# Editing a minibinder against a Pseudonocardiaceae lipoprotein

Our target was a secreted protein/lipoprotein from Pseudonocardiaceae: MKKTTKLFALGGVLVAASACDRGPAPSTSPTETTSVAKLAELARTNAVAAYRGMWEGFADAGGTSDPESQLLDQYAAGVALDKLKRSLRSDREKVLVSKGKPILDPKASDAQPADVPTRVVITDCGDSTSWLKYRKDSELLADDVPGGRRLIKAAVDKQPDGTWKVSDYAVHEIGSC

We began with this 69-residue minibinder: MKLLEKFLEKYPDAENYEAFYNPQTGDLTAIREDENGVIKFASVEGPVSSKEADEFLKAFKKWKEEKKK

This is the structural model for those sequences.
């Protein structure tokens, strides 16, 4: 039963409903504290999945440098999505593609706010050693900056439709982790 | 220096940010933690070359050092 969120207490200004029920010690549903803990755990799980999905989708889209790939907006929104699309447009104009994908080890912050989570911050040490750009026509290596380990901070936000997407990120210098 | 001027105009609290370049995307992004512990991001125009990024990062560091005097 997945409709537990539909509590319609519109007329309930009085809190005195059913204090007189005949129940012996009431077997009440889990407390609000338990529900908050479950929401926070789900938020962190969804945030890690969105973070991984964004980089994997971007790496996959980089195989053809397609800025209109449907993989991009599945896990990214706002500024993060704009960054990825602009990057792919630039690569397409330069006739570059990328091969490989980053190796990730993300750690999620506590979800904020704790009771109604809308944001999780990801801290990660992304490894791009084998995730490089190539000339599409010649397949020659085109990277002018070495791959390696870089600290990443990302904000993952709950969207209006209830999904979680990366809204922005910062990738630090090589060796920062 | 055009990138730095645009960034400073857009972000009045720029001295509280640290900026970083992502060569995979060509983006310059700045990050700060505000007084409430919230992490904020600020975008510099992108994508830019590694050379343009280096020029921005050096100028931004110098500007922040002068701001602290």
């Amino acid at each position: 039963m997945k409709k537990t969120t539909k509590l319609f207490a519109l007329g309930g200004v009085l809190v005195a409903a059913s204090a007189c029920d005949r129940g012996p010690a009431p077997s009440t549903s889990p407390t609000e504290t338990t529900s908050v803990a479950k929401l926070a755990e789900l938020a962190r799980t969804n945030a890690v999945a969105a973070y991984r999905g964004m980089w994997e989708g971007f790496a996959d889209a980089g195989g053809t440098s397609d800025p209109e790939s449907q993989l991009l907006d599945q896990y990214a929104a706002g500024v993060a999505l704009d960054k990825l699309k602009r990057s792919l447009r630039s690569d397409r104009e330069k006739v570059l593609v990328s091969k490989g994908k980053p190796i990730l080890d993300p750690k999620a912050s506590d979800a904020q706010p704790a009771d109604v989570p809308t944001r999780v911050v990801i801290t990660d040490c992304g490894d791009s050693t084998s995730w490089l750009k190539y000339r599409k026509d010649s397949e020659l290596l085109a990277d002018d900056v070495p791959g390696g380990r870089r600290l990443i901070k990302a904000a993952v936000d709950k969207q209006p439709d209830g999904t979680w997407k990366v809204s922005d990120y910062a990738v630090h210098e090589i060796g920062s982790c | 220096m055009k990138l730095l001027e645009k960034f400073l105009e857009k972000y009045p609290d720029a001295e509280n940010y640290e900026a970083f370049y992502n060569p995979q995307t060509g983006d310059l992004t700045a990050i700060r933690e505000d007084e409430n512990g919230v992490i904020k991001f600020a975008s510099v125009e992108g994508p830019v070359s590694s050379k343009e990024a280096d020029e921005f990062l050096k100028a931004f560091k110098k500007w922040k050092e002068e701001k602290k005097k």

Let's look at the site. The target offered a stretch of strands, including K153 to A155 and D168 to V171, beside helices carrying F58, K83, R86 and S87. The binder laid three strands over this surface, and its loop at positions 23 to 25 reached toward target W131, K133 and R150.

Every structure and outcome here was computed by a prediction model, and none was tested experimentally. In each trial, a script edited the best design so far, which I'll call the baseline. Edits always refer to binder residues.

## Trial 1: F20V/T29E

We start with F20V/T29E. On the binder's first strand, F20 rested against target H172. On the second, T29 hydrogen-bonded to target K83 and touched A170.

Predicted affinity fell sharply, and the model could no longer place the binder with confidence. Valine may have been too short to reach the histidine, or glutamate too long and charged for threonine's place. We can't separate the two effects.

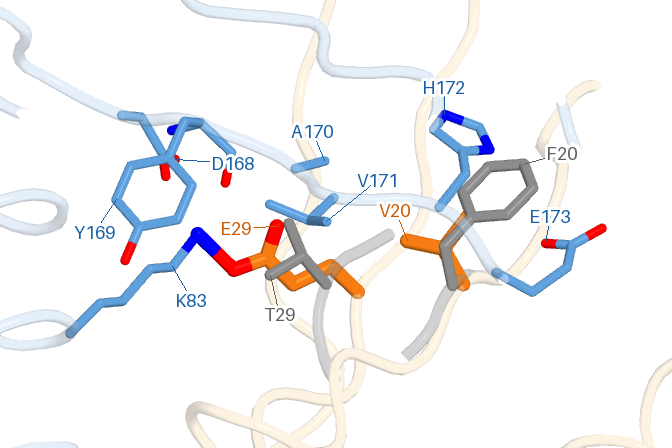
F20V/T29E near target K83, A170 and H172, with old side chains gray, new ones orange and target residues blue. The close-ups each come from a single predicted structure, whose polar contacts are dashed; the discussion ignores those that don't recur across predictions.

## Trial 2: N22D/S43T

Next came N22D/S43T. N22, on the first strand, lay against target V171, while S43, on the third, only grazed target V79, K83 and D168.

The pair brought a fall in predicted affinity. D22 still met target V171, and T43 still brushed target V79 and K83, so the contacts explain little. A new charge beside a hydrophobic valine is one possible cost.

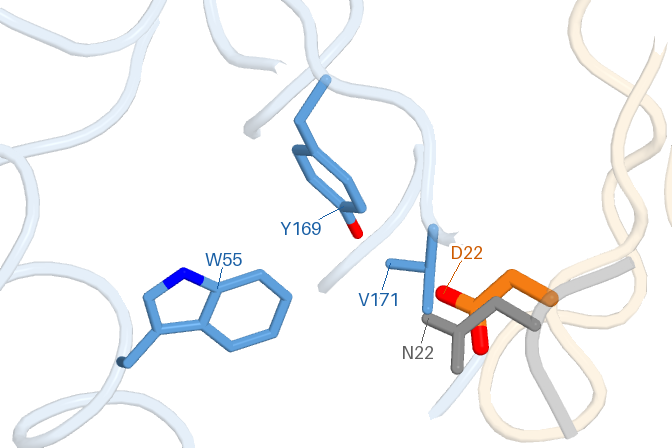
N22D beside target W55, Y169 and V171.

## Trial 3: Q24N

Q24N shortened a loop side chain by one carbon. Q24 had leaned on target W131 and made a backbone hydrogen bond to target K133.

Predicted affinity fell steeply, with no reliable binding pose. Since asparagine keeps the amide, I'd suspect its shorter reach or its different backbone preferences.

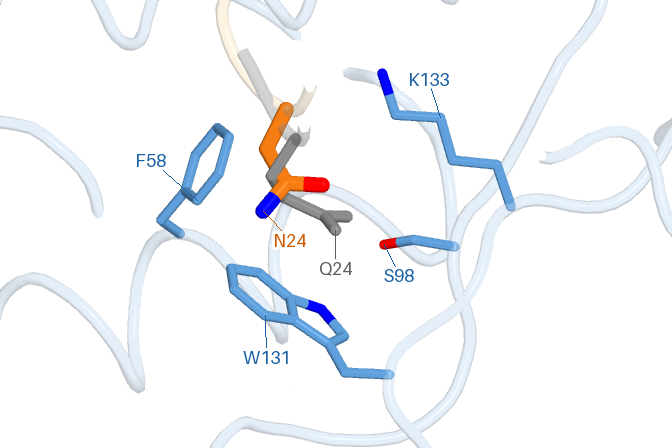
Q24N with target F58, W131 and K133.

## Trial 4: T29I/F41M

Now consider T29I/F41M. T29 supplied a hydrogen bond to target K83 and touched A170. F41, on the third strand, spread across target K153 to A155 and D168 to A170.

There was a large fall in predicted affinity, and the binder shifted. M41 held only target K153, I29 skimmed target V121, T123 and K153, and the binder's loop lost its packing against target W131, V145 and R150. Removing the hydroxyl, the flat ring or both probably unseated the binder.

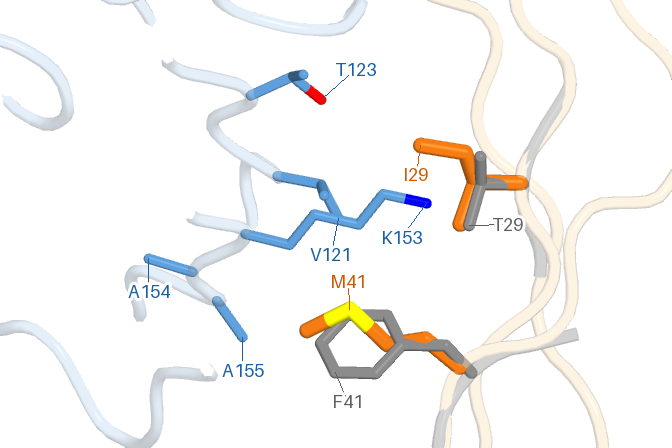
T29I/F41M near target V121, T123 and K153, with the old binder laid onto the new pose.

## Trial 5: F20Y

F20Y added a hydroxyl to the first-strand ring that sat against target H172.

Predicted affinity rose, and this became the baseline. Y20 kept the histidine contact, and binder I31 gained packing against target A170. No hydrogen bond appeared for the hydroxyl, so the benefit may have come from a small change in seating.

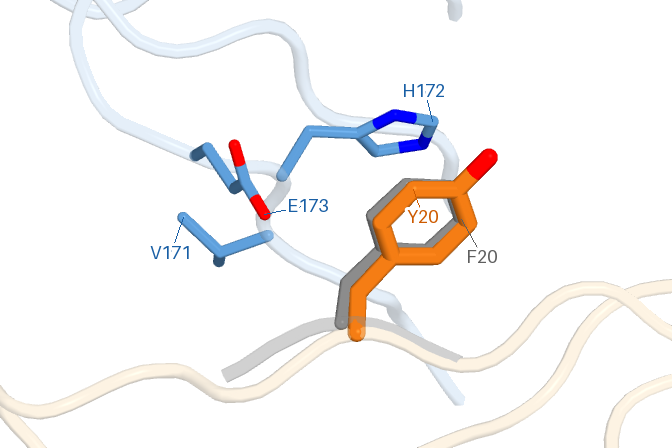
F20Y alongside target V171, H172 and E173.

## Trial 6: S43T/P47S

With Y20 in place, we come to S43T/P47S. S43 now hydrogen-bonded to target K83, and P47, in a loop after the third strand, pressed against target R86.

Predicted affinity fell a long way. Both new residues kept those partners, but target R86 lost its salt bridge to binder D27 and its hydrogen bond to the backbone of binder G46. Perhaps the loop loosened without proline, though S43T may have contributed.

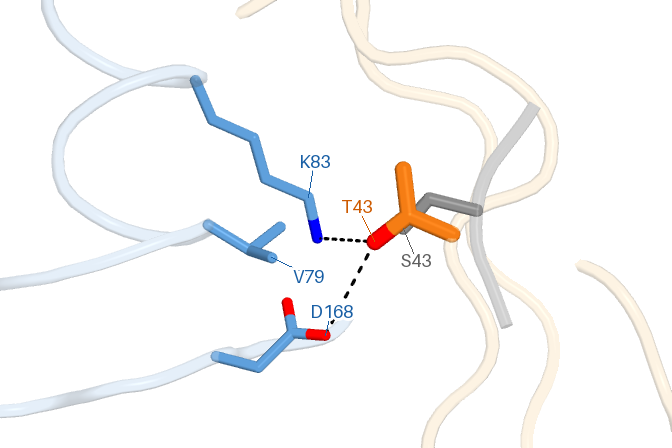
S43T with target V79, K83 and D168.

## Trial 7: Y20F/Q24R

Y20F/Q24R took the hydroxyl off the ring touching target H172, and put arginine where Q24 made its backbone hydrogen bond to target K133.

Predicted affinity held about level, so the baseline stayed. F20 still met target H172, but binder I31 lost its packing against target A170. R24 kept the backbone bond, lay against target W131, hydrogen-bonded to that residue's backbone and formed a salt bridge with target D143. Because Y20F undid an earlier gain, arginine plausibly made up the difference.

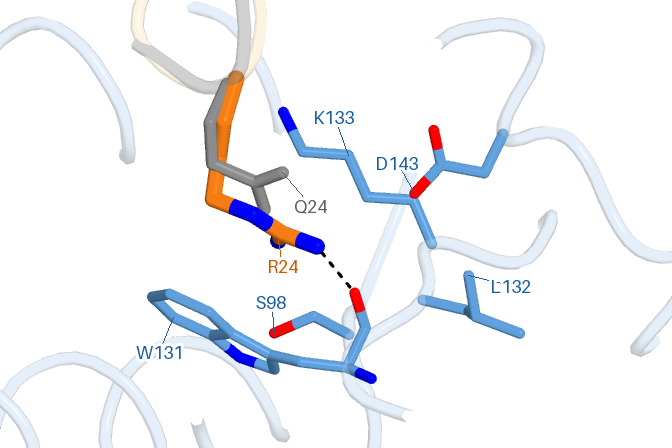
Q24R among target W131, K133 and D143.

## Trial 8: T25S

T25S removed a methyl group from the loop, where T25 nestled against target F58 and S87.

Here predicted affinity fell heavily. S25 made no lasting contact, binder P23 let go of target V145 and R150, and binder G46 lost its bond to target R86. A new hydrogen bond from binder S43 to target D168 did not compensate. The methyl likely helped seat the whole loop.

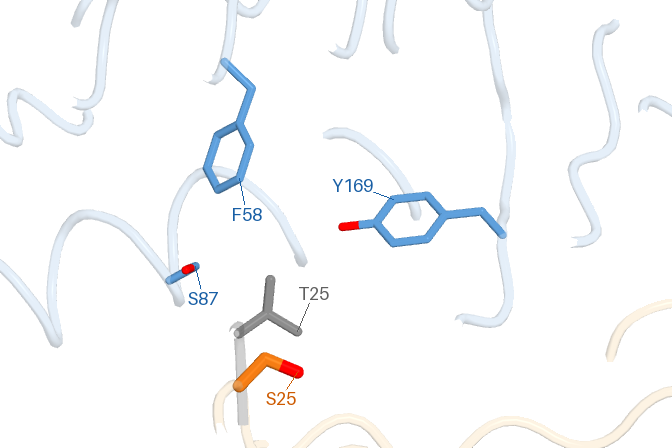
T25S near target F58, S87 and Y169.

## Trial 9: P47A

P47A changed only the loop proline that rested on target R86.

The fall in predicted affinity was large. Alanine scarcely reached the arginine, which also lost its hydrogen bond to binder G46. With no second edit involved, we can infer that proline mattered, probably for both its packing surface and its constrained backbone.

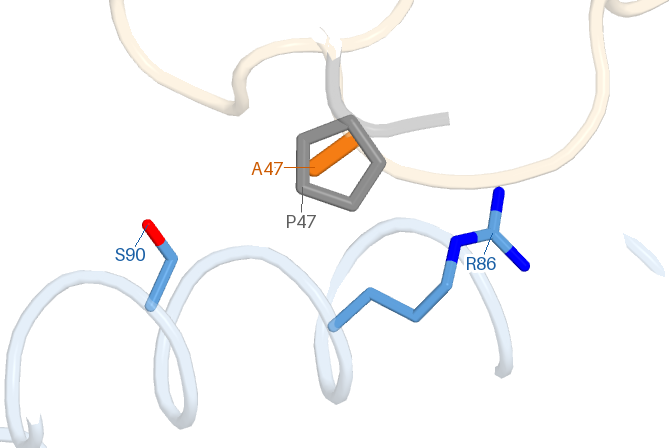
P47A beside target R86 and S90.

## Trial 10: D27Y/I39L

What about D27Y/I39L? D27, on the second strand, touched target K83 and formed a salt bridge with R86. I39, on the third, lay against target K153.

Predicted affinity rose, and both edits were carried forward. Y27 packed against target K83 and R86, while L39 made a backbone hydrogen bond to target R119. Binder T25 gained a backbone bond to target S87, although binder G46 lost its own to target R86. Lysine and arginine offer a ring plenty of surface, which may have outweighed the salt bridge, but neither edit can take the credit alone.

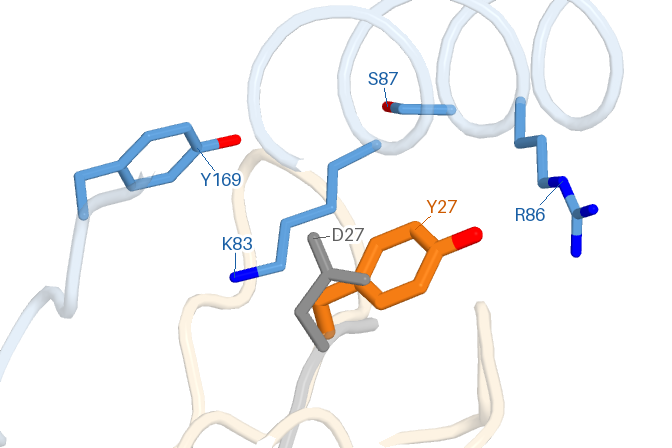
D27Y with target K83, R86 and S87.

## Trial 11: Q24Y/V48D

Q24Y/V48D altered two binder loops. Q24 now packed against target W131 and had hydrogen bonds involving backbone atoms with target S87, W131 and K133. V48 had no consistent partner on the target.

Predicted affinity fell sharply, and no convincing pose emerged. A rigid ring may not fit where flexible glutamine and arginine did, or aspartate may have disturbed the binder's own fold.

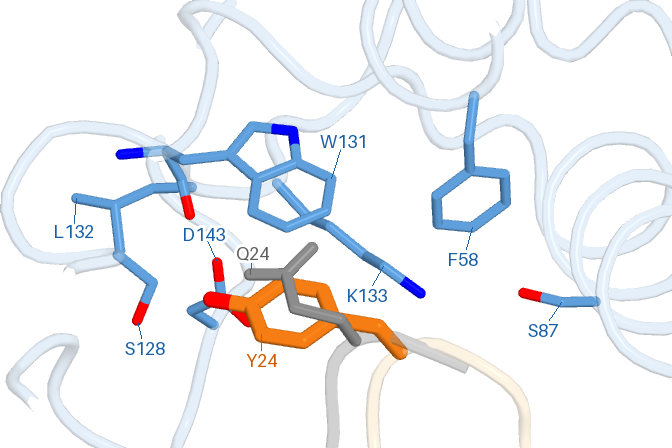
Q24Y near target S87, W131 and K133, with the variant laid onto the earlier design's pose.

## Trial 12: Y27L

Y27L put leucine in place of the second-strand ring lying against target K83 and R86.

This produced a steep fall in predicted affinity. Yet L27 touched the same residues, and binder G46 regained its bond to target R86, so the contacts alone don't explain it. Tyrosine's broad face and polar tip may suit these charged neighbors better. Notice, too, that the G46 bond was a poor guide to the outcome.

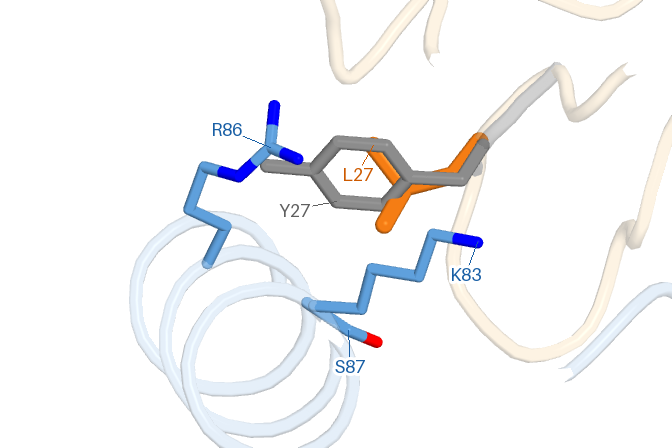
Y27L beside target K83, R86 and S87.

## Trial 13: I31E/E45G

Then came I31E/E45G. I31, on the second strand, now only brushed target K153, A170 and H172. E45, on the third, had no persistent target contact.

Predicted affinity rose, and the pair entered the baseline. E31 packed against target K153 and A170, formed a salt bridge with that lysine and hydrogen-bonded to target H172. G45 found no steady partner, and binder F41 lost contact with target A155. Glutamate's match to its polar neighbors is the likelier explanation, although it was never tried alone.

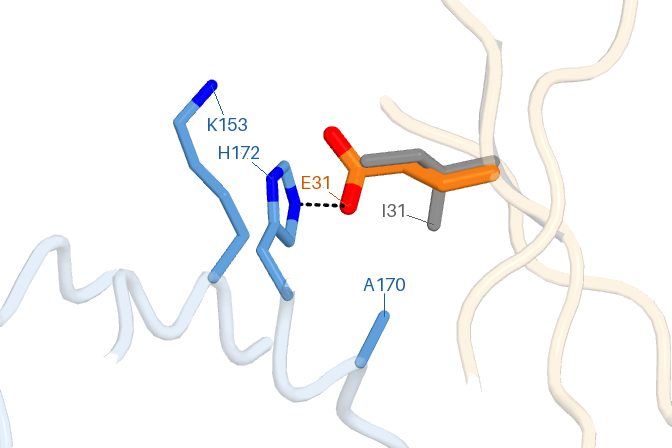
I31E among target K153, A170 and H172.

## Trial 14: Y20H/F41V

Y20H/F41V replaced two aromatic residues on the binder's strands. Y20 sat against target H172, and F41 covered target K153, A154 and D168 to A170.

Predicted affinity fell far below the baseline, leaving the binder's placement uncertain. Valine probably could not cover phenylalanine's patch. That would echo F41M, but each of those edits came with another.

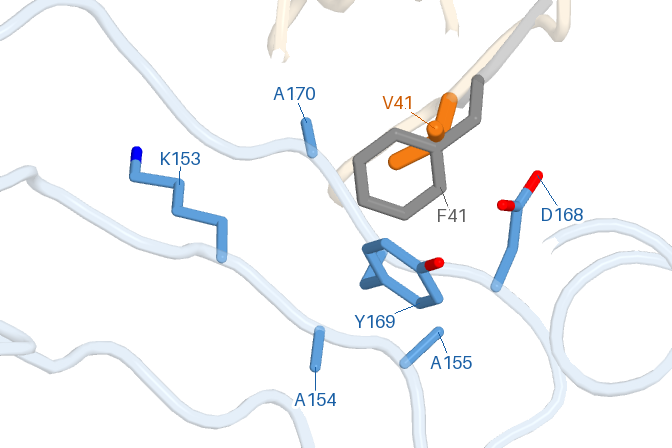
F41V with target K153 to A155 and D168 to A170.

## Trial 15: L39K/P47G

For L39K/P47G, recall L39's backbone hydrogen bond to target R119. The leucine also touched target V121 by now, while P47 lay against target R86 and S90.

Predicted affinity fell greatly, and the model settled on no trustworthy pose. Losing proline could be enough, judging by P47A. Placing lysine near the target's positive R119 and K153 may have added to the cost.

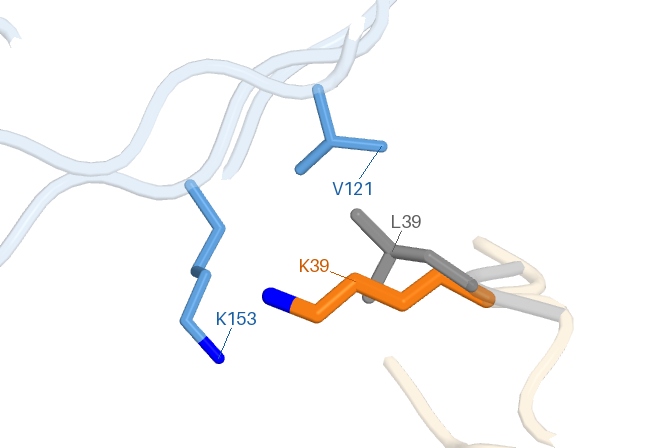
L39K near target V121 and K153, with the variant laid onto the earlier design's pose.

## Trial 16: P23E/Q24E

P23E/Q24E put neighboring acids into the loop. P23 had rested on target V145 and R150, while Q24 engaged target W131 and K133.

The result was a large fall in predicted affinity. E24 kept the backbone bond to target K133 and gained a hydrogen bond to target S128 and a salt bridge with R150, but left W131. E23 only grazed target R150, and binder E31 and P47 lost packing farther away. The new polar contacts apparently could not repay the loss of fit.

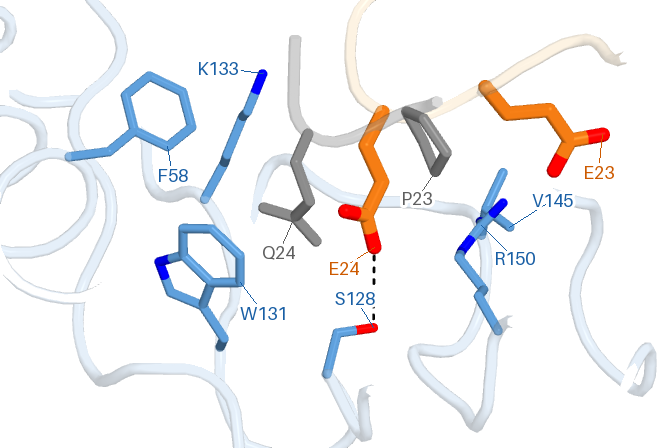
P23E/Q24E among target S128, W131, K133, V145 and R150.

## What this target wants

The best design came from trial 13 and carried F20Y/D27Y/I31E/I39L/E45G. Its predicted affinity had risen far above the start, and its interface was modelled with confidence.

Here is its sequence: MKLLEKFLEKYPDAENYEAYYNPQTGYLTAEREDENGVLKFASVGGPVSSKEADEFLKAFKKWKEEKKK

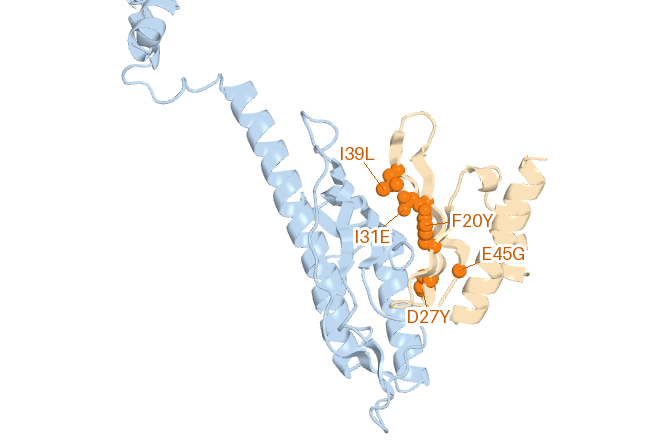
The final complex, with the target pale blue, the binder pale orange and side chains that differ from the start as orange spheres.

So what should you take away? On the binder's strands, the predictions favored aromatic rings: tyrosine at 20 against target H172, tyrosine at 27 against target K83 and R86, and probably phenylalanine at 41 across the target's strands. On evidence from paired edits, they also favored neutral asparagine at 22, threonine at 29 bonding to target K83, glutamate at 31 beside target K153 and H172, and leucine at 39 near target V121.

In the binder's loops, the predictions favored threonine at 25, proline at 47 and, less certainly, proline at 23. Position 24 seemed to need a long, flexible hydrogen-bond donor, glutamine or arginine, able to lie against target W131.

They argued against trimming those loop residues, making 23 and 24 acidic together, or trading the interface rings for smaller side chains. Even on this lysine- and arginine-rich site, a new salt bridge accompanied higher predicted affinity only when the surrounding packing largely survived.